# Designing a minibinder against a putative histone acetyltransferase-related protein

The target is a putative histone acetyltransferase-related protein from Hyphomicrobiales, possibly a single domain of it.

Target sequence: MSVLLGADDQLLGFYAVNAHSVDYAELPKKYARTRPSHSSIPAAFISMIGVDQRFQGNGLGGILLVDALKKLARASETLGIAVVLMDVLDCGNEEATKRRLALYTGYGFSKLENAPLRLFLPIQDARALLI

Starting binder: QAFKIRALDPEEFAELMEANKNNLSILLRIFKAFAQEAAAESGSKDPVFRRVFRIVRKLLRKALKKTGDPDAFDEVIEEFEEAAR

Co-folded model of the target and the binder:
């Protein structure tokens, strides 16, 4: 678990990453059509990302997201990670949810076909943040 | 303003949650995140994850009881039960 702390070690936000696998059938066809149907794709999941509601709208979600993606991109140099997965939590503030969706899609995340709040990013796009 | 990102082990995170037990905003956000992770294949079976989840849920219940709105907790729980399916 990684936490974002303010000047007085105030907890402002958080994220977690874990290892995951995804079946090709869960991805859009352009990523699945060239692989055997029994193959799983190694993935990393940004499972728990969020910012204290009182501090939303100040770019802290982007700081957390970039840190998570850089961590996963570096891990992918020695691990077989093909995609990054994440879910967008509905925190009861629709405007904040829309801003987070816009932030994530701005980094190249795409929605899964039947899970509009689940997003994926090819690992090469995360590696581009390291350059 | 200066801020930093730190990696915490589960015990350090649980202690941080106890230190923030009066911060309903962050507890709610974390509980929603944990409920959604519990719906994922990898998160719901980890003993450490489940321990931290129980702590956060307990703290959230206590904070919501202080508001005097008994329906607020049920609404939060219904939302997370749907996400956890």
């Amino acid at each position: 678990m990684s936490v974002l702390l303010g000047a007085d070690d105030q907890l402002l936000g958080f994220y977690a990453v874990n290892a995951h696998s995804v079946d090709y059938a869960e991805l859009p066809k352009k990523y699945a059509r060239t692989r055997p149907s029994h193959s799983s794709i190694p993935a990393a999941f940004i499972s728990m990302i969020g910012v204290d509601q009182r501090f939303q709208g100040n770019g802290l979600g982007g700081i957390l997201l970039v840190d998570a993606l850089k961590k996963l991109a570096r891990a992918s140099e020695t691990l077989g990670i093909a995609v990054v997965l994440m879910d967008v939590l509905d925190c009861g503030n629709e405007e904040a949810t829309k801003r987070r969706l816009a932030l994530y899609t701005g980094y190249g995340f795409s929605k899964l076909e039947n899970a509009p709040l689940r997003l994926f990013l090819p690992i090469q796009d995360a590696r581009a943040l390291l350059i | 303003q200066a801020f930093k990102i730190r990696a915490l082990d589960p015990e350090e995170f649980a202690e941080l949650m106890e230190a923030n037990k009066n911060n309903l905003s962050i507890l709610l956000r974390i509980f929603k995140a944990f409920a959604q992770e519990a719906a994922a294949e990898s998160g719901s079976k980890d003993p450490v994850f489940r321990r931290v989840f129980r702590i956060v849920r307990k703290l959230l219940r206590k904070a919501l009881k202080k508001t005097g709105d008994p329906d607020a907790f049920d609404e939060v729980i219904e939302e997370f039960e749907e996400a956890a399916r």

All structures and outcomes here were computed, not measured by experiment.

## Trial 1

With p.Asn23Arg, p.Lys32Arg and p.Glu37Tyr in the starting binder, predicted affinity rose. Asn23 had hydrogen-bonded to target Asp52; Arg23 formed a salt bridge there and also reached target Gln10 and the Leu11 backbone. Tyr37 replaced hydrogen bonds to target Asn18 and Ser47 with packing, while position 32 still only grazed target Cys91. Their separate contributions were unresolved, and all three were carried forward as the reference, the best design so far.

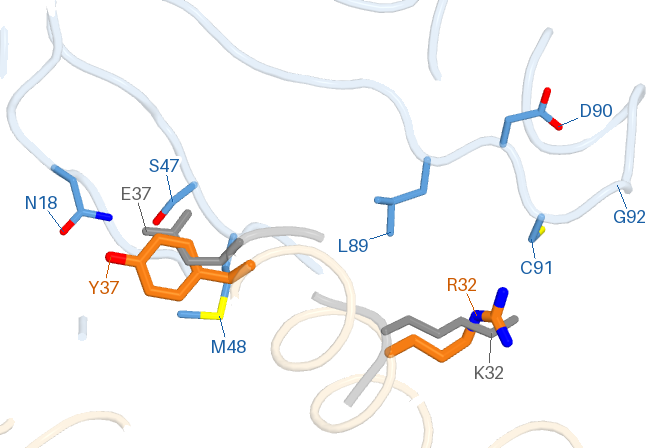
Substitutions p.Glu37Tyr and p.Lys32Arg near target Asn18, Ser47, Met48 and Cys91, with old side chains gray, new ones orange and target residues blue. These views use one predicted model apiece and draw its polar contacts as dashes; a bond that most other predictions lack is treated as absent in the text.

## Trial 2

Against the reference, the variant with p.Phe3Trp, p.Ala7Ser and p.Met17Trp ranked far lower for predicted binding. It had no reliable pose. Phe3 had nestled against target Leu4, Leu12 and Leu60, whereas the other two positions were peripheral. Tryptophan may have been too bulky for that leucine patch.

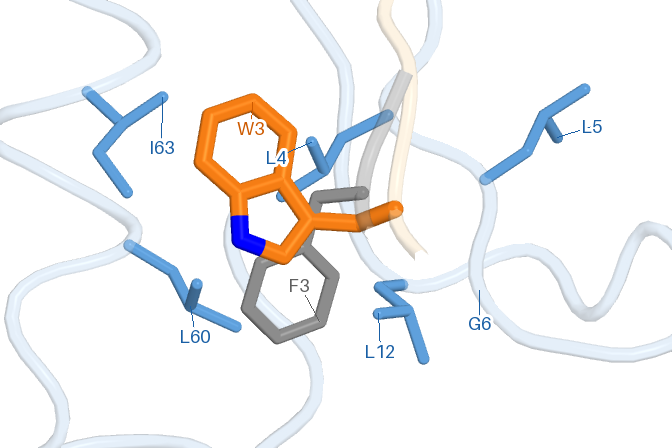
Substitution p.Phe3Trp beside target Leu4, Leu12 and Leu60.

## Trial 3

In the p.Arg29Glu variant, modelled recognition of the target was greatly improved. Arg29, in binder helix 2, had placed its positive charge near target Arg100. Glutamate kept the packing on target Phe14 and Gly50, added Val51 and hydrogen-bonded to Gln56. Replacing a repulsive charge with a complementary one probably helped, and this variant became the reference.

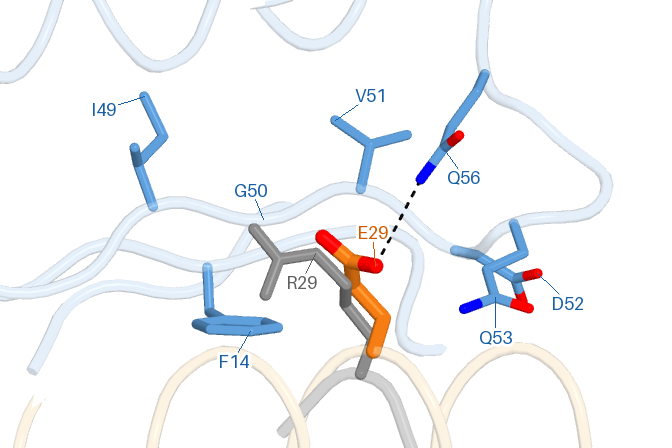
Substitution p.Arg29Glu among target Phe14, Gly50, Val51 and Gln56.

## Trial 4

Scoring p.Phe3Met, p.Lys4Arg and p.Arg6Val suggested essentially unchanged binding. Methionine still covered the target's leucine patch, and Arg4 preserved the salt bridge to target Asp9. Binder strand positions 4 and 6 kept their backbone hydrogen bonds to target Leu5 and Val3, bonds that need no particular side chain. The reference stayed.

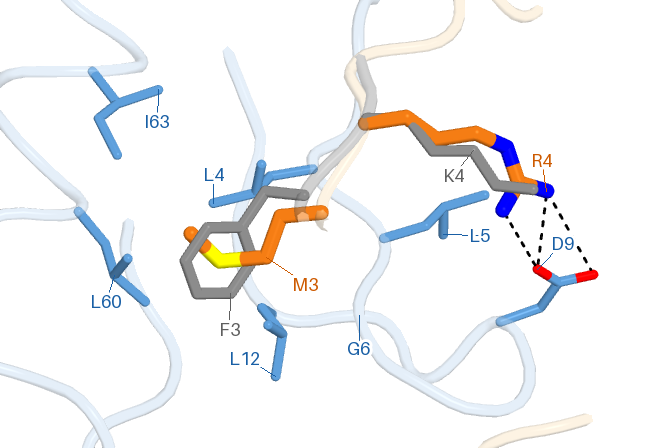
Substitutions p.Phe3Met and p.Lys4Arg near target Leu4, Leu5, Asp9 and Leu60.

## Trial 5

When p.Phe3Leu, p.Arg32Asn and p.Gln36Asn were introduced, predicted affinity fell sharply. Leu3 only skimmed the leucine patch, perhaps lacking the reach of phenylalanine or methionine. Asn32 gave up arginine's hydrogen bond to the target Ile49 backbone and its packing on Cys91 and Arg100. Asn36 still lay against target Leu89, leaving positions 3 and 32 as the likelier causes.

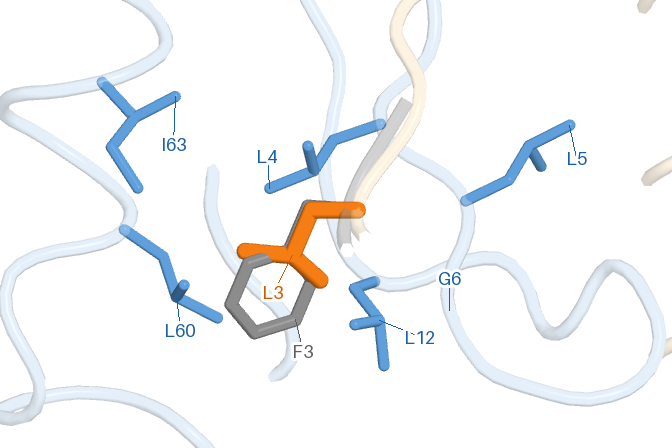
Substitution p.Phe3Leu facing target Leu4, Leu12, Leu60 and Ile63.

## Trial 6

The variant with p.Phe3Ile, p.Arg23Asn and p.Ala83Leu ranked below the reference for computed binding. Ile3 retained only Leu4 of the target patch. Asn23 traded the salt bridge for hydrogen bonds to target Asp52 and Arg54, and Leu83 hardly met target Cys91, where alanine had packed. Any of these changes could have contributed.

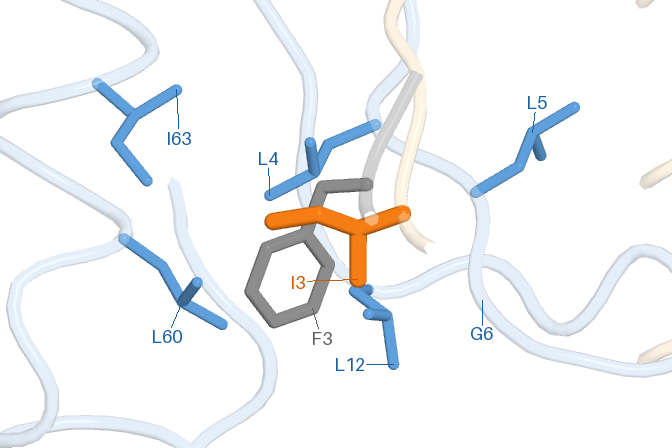
Substitution p.Phe3Ile near target Leu4, Leu12 and Leu60.

## Trial 7

With p.Ser25Tyr, p.Ile26Tyr and p.Ala83Met, predicted recognition was much poorer, and no dependable complex emerged. Ser25 had hydrogen-bonded to target Asp52, Ile26 had fitted against target Leu11, Phe14 and Asp52, and Ala83 had rested on target Cys91. Two large rings at the start of helix 2 may have crowded this close contact.

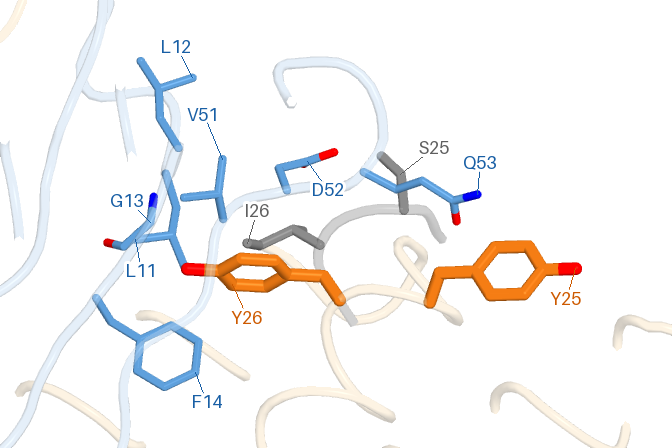
Substitutions p.Ile26Tyr and p.Ser25Tyr near target Leu11, Phe14 and Asp52.

## Trial 8

Calculations on p.Gln1Ser, p.Leu16Ile and p.Val52Met suggested better binding. In helix 1, Leu16 had contacted target Val3 and Leu11; isoleucine shifted to Leu5, Asp9 and Leu11. Binder Asn20 gained a hydrogen bond to the target Asp9 backbone, although binder Glu29 lost its bond to Gln56. Binder positions 1 and 52 made no lasting contact, so Ile16 was the plausible but unproven cause. All three entered the reference.

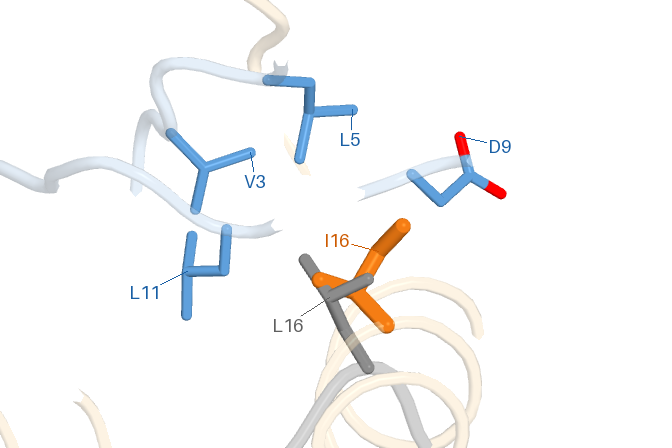
Substitution p.Leu16Ile beside target Val3, Leu5, Asp9 and Leu11.

## Trial 9

Introducing p.Ile16Val, p.Met17Phe and p.Glu29Asp lowered predicted affinity greatly. The smaller Val16 merely brushed target Leu5 and Leu11, and Phe17 had no stable contact. In the current reference, Glu29 formed a salt bridge with target Arg100; aspartate lost both this and the packing on Phe14, hydrogen-bonding to Gln53 instead. Side-chain length therefore seemed to matter even with the chemistry conserved.

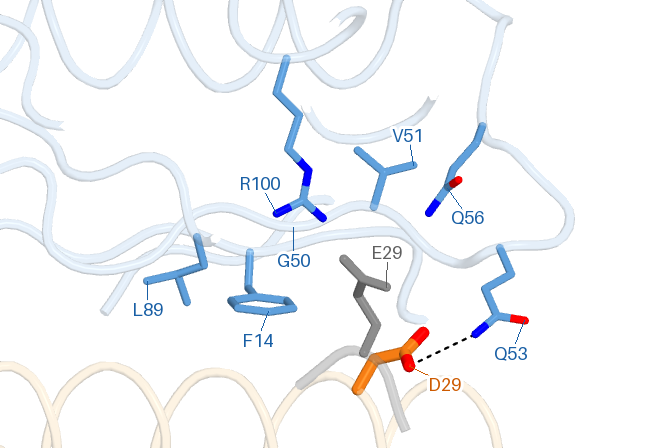
Substitution p.Glu29Asp near target Phe14, Gln53 and Arg100.

## Trial 10

Compared with the reference, the p.Ala2Glu, p.Asn20Leu and p.Glu29Met variant ranked far lower for modelled binding. Its placement was uncertain, so only the old contacts offered clues. Ala2 had been marginal, but leucine could not reproduce Asn20's hydrogen bonds to the target Asp9 and Leu11 backbone, nor methionine the charge pairing with target Arg100.

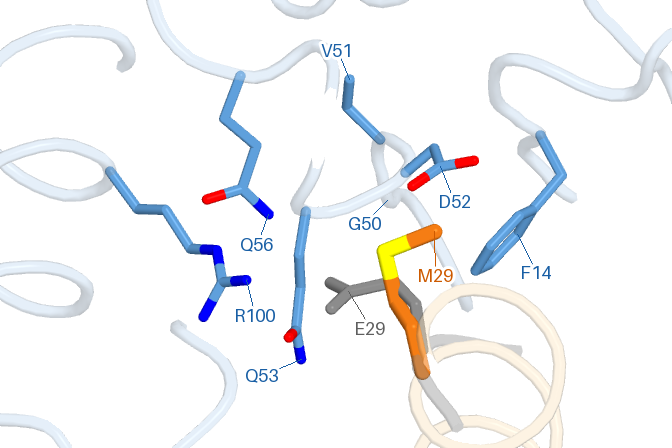
Substitution p.Glu29Met, with the variant laid onto the earlier design's pose, near target Phe14 and Arg100.

## Trial 11

In the p.Ile5Asn variant, predicted recognition was poorer than in the reference. Ile5 had packed against target Leu4 and Asp67. Asparagine hydrogen-bonded to target Ser2 and Asp67, but binder Lys4 lost its backbone bond to Leu5, and binder Phe3 left Leu60. Hydrophobic packing here apparently seated the strand better than the new polar bonds did.

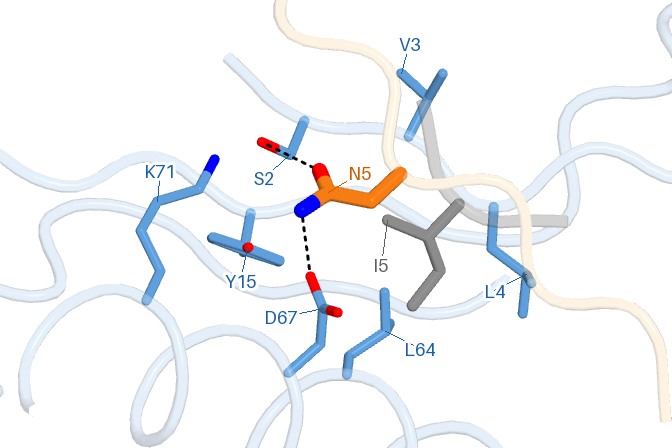
Substitution p.Ile5Asn near target Ser2, Leu4 and Asp67.

## Trial 12

Scoring p.Gln36Asn alone suggested binding similar to that of the reference, which stayed. The shorter amide kept its contact with target Leu89 but lost a hydrogen bond to the Asp90 backbone. That bond seemed dispensable, supporting the earlier suspicion that the loss in trial 5 arose elsewhere.

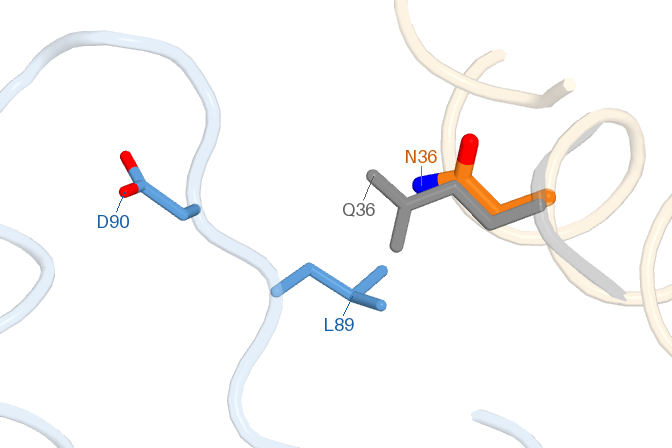
Substitution p.Gln36Asn beside target Leu89 and Asp90.

## Trial 13

With p.Ile5Thr, p.Phe13Asn and p.Glu29Thr in the binder, expected affinity dropped steeply. No trustworthy pose was found. Polar residues replaced the hydrophobic groups that had met target Leu4 and Met1, and threonine removed the charge facing target Arg100. Several anchors were probably weakened together.

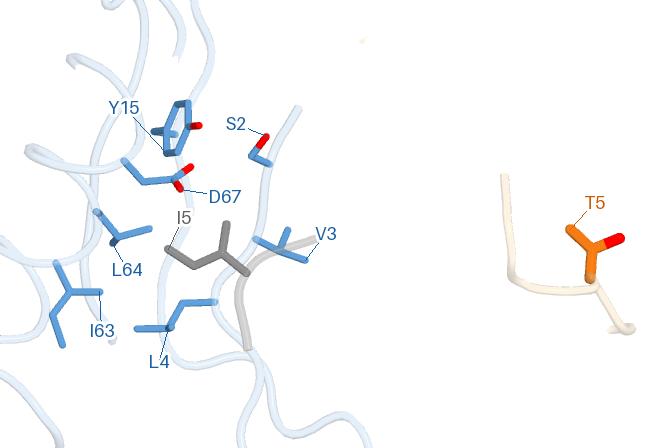
Substitution p.Ile5Thr, with the variant laid onto the earlier design's pose, near target Leu4 and Asp67.

## Trial 14

The p.Ala7Leu variant ranked about level with the reference for predicted binding. Alanine had lightly touched target Met1, Ser2 and Lys71, while leucine packed against Met1. Extra contact at this edge of the interface evidently added little, and it was not kept.

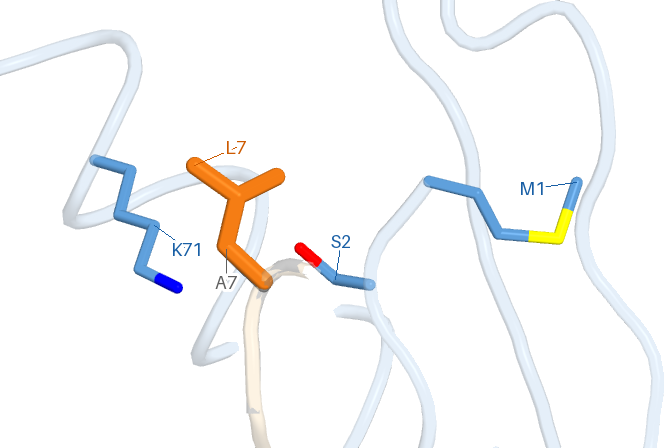
Substitution p.Ala7Leu near target Met1, Ser2 and Lys71.

## Trial 15

In the p.Tyr37Glu variant, computed recognition roughly equalled that of the reference. Tyrosine had by now hydrogen-bonded to target Asn18 and packed on Ser47; the restored glutamate hydrogen-bonded to both. Either seemed to suit this polar spot, hinting that tyrosine was not the source of the gain in trial 1. Tyr37 stayed.

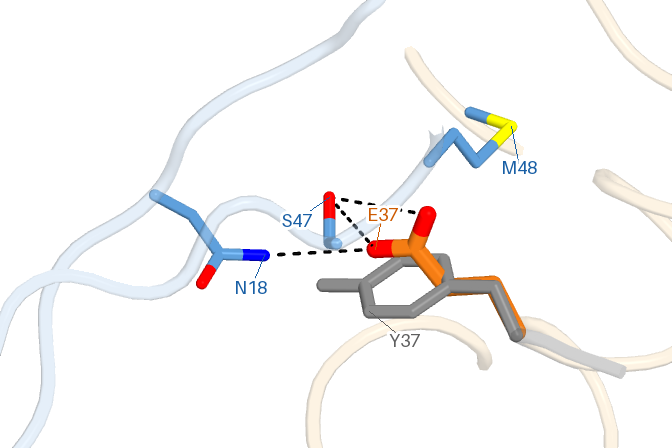
Substitution p.Tyr37Glu beside target Asn18, Ser47 and Met48.

## Trial 16

Modelling p.Ile5Tyr, p.Arg6Gln and p.Leu8Lys suggested much poorer binding. Tyr5 and Gln6 only grazed target Met1 and Ser2, and Lys8 lost leucine's packing on target Val3. The backbone hydrogen bonds from binder positions 4, 6 and 8 all disappeared. Strand pairing thus seemed to depend on suitable side chains around it.

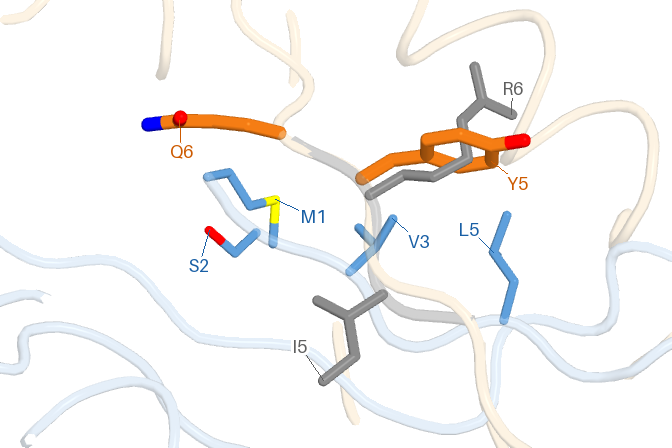
Substitutions p.Ile5Tyr and p.Arg6Gln, with the old binder laid onto the new pose, near target Met1, Ser2, Val3 and Leu5.

## Trial 17

When p.Arg23Ser, p.Ile26Val and p.Gln36Arg were introduced, predicted affinity held. Ser23 exchanged the salt bridge to target Asp52 for a hydrogen bond to Arg54. Val26 kept target Leu11 and Asp52 but lost Phe14, while Arg36 added packing on target Cys91 and brought a like charge near Arg100. Gains and losses may have cancelled, and the reference stayed.

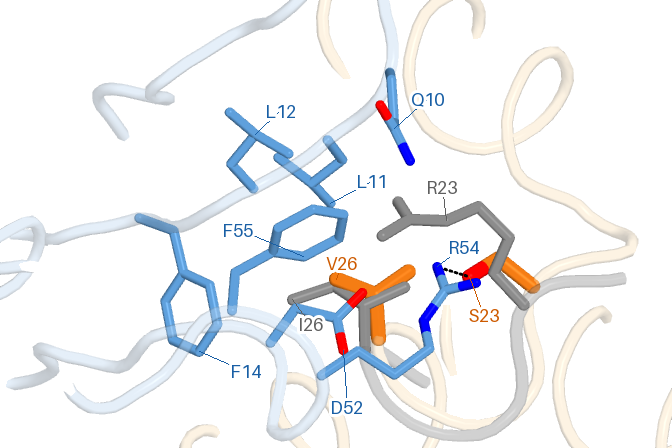
Substitutions p.Ile26Val and p.Arg23Ser near target Leu11, Phe14, Asp52 and Arg54.

## Trial 18

Against the reference, the variant with p.Ala2Val, p.Asn20Tyr and p.Ile26Asn ranked far lower for predicted binding. It could not be placed reliably. Ala2 had scarcely met target Leu5, but Tyr20 removed the amide that bonded to the target backbone, and Asn26 made polar a position that had faced target Leu11 and Phe14. Either of those two changes could explain the loss.

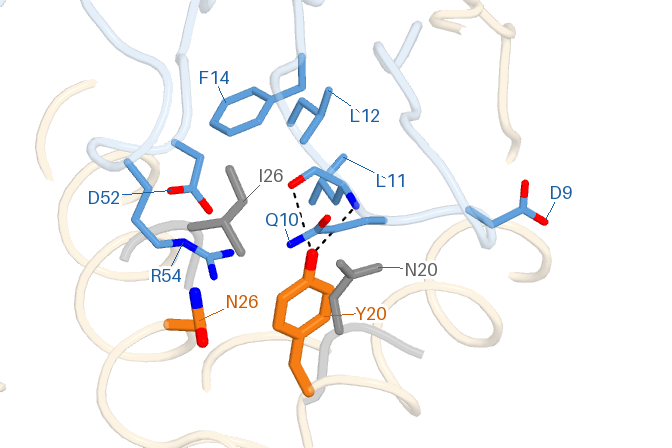
Substitutions p.Asn20Tyr and p.Ile26Asn near target Asp9, Leu11, Phe14 and Asp52.

## The resulting design

The best design came from trial 8 and carried p.Gln1Ser, p.Leu16Ile, p.Asn23Arg, p.Arg29Glu, p.Lys32Arg, p.Glu37Tyr and p.Val52Met. Its interface was confidently modelled, and its predicted binding far exceeded that of the starting binder.

Final binder: SAFKIRALDPEEFAEIMEANKNRLSILLEIFRAFAQYAAAESGSKDPVFRRMFRIVRKLLRKALKKTGDPDAFDEVIEEFEEAAR

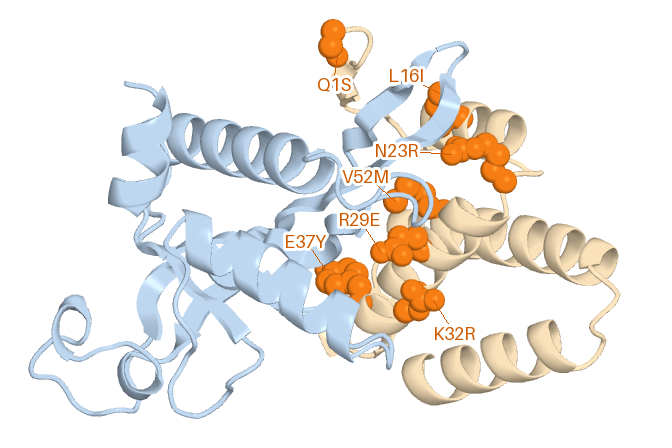
The whole final complex, with the target pale blue, the binder pale orange and side chains that differ from the start as orange spheres.

## What the target wants

The predictions favor a binder strand paired with target Met1 to Leu5, supported by phenylalanine or methionine at position 3, isoleucine at 5 and leucine at 8. On the helices, they favor Ile16 and Asn20 against target Asp9 to Leu11, a small polar residue at 25, and isoleucine or perhaps valine at 26. Binder Ile30, Ala33 and Phe34 covered target Phe14 and Met48 but were never varied.

The clearest preference was for glutamate at binder position 29, long enough to lie on target Phe14 and reach Arg100. Positions 7, 36 and 37 tolerated the alternatives tried singly, and Arg23 appeared replaceable in one combination.

The predictions argue against arginine at 29 and asparagine at 5. Less certainly, because the substitutions came in groups, they also disfavor shorter side chains at 16 and 29, leucine, isoleucine or tryptophan at 3, loss of the amide at 20, and bulky rings at 25 and 26.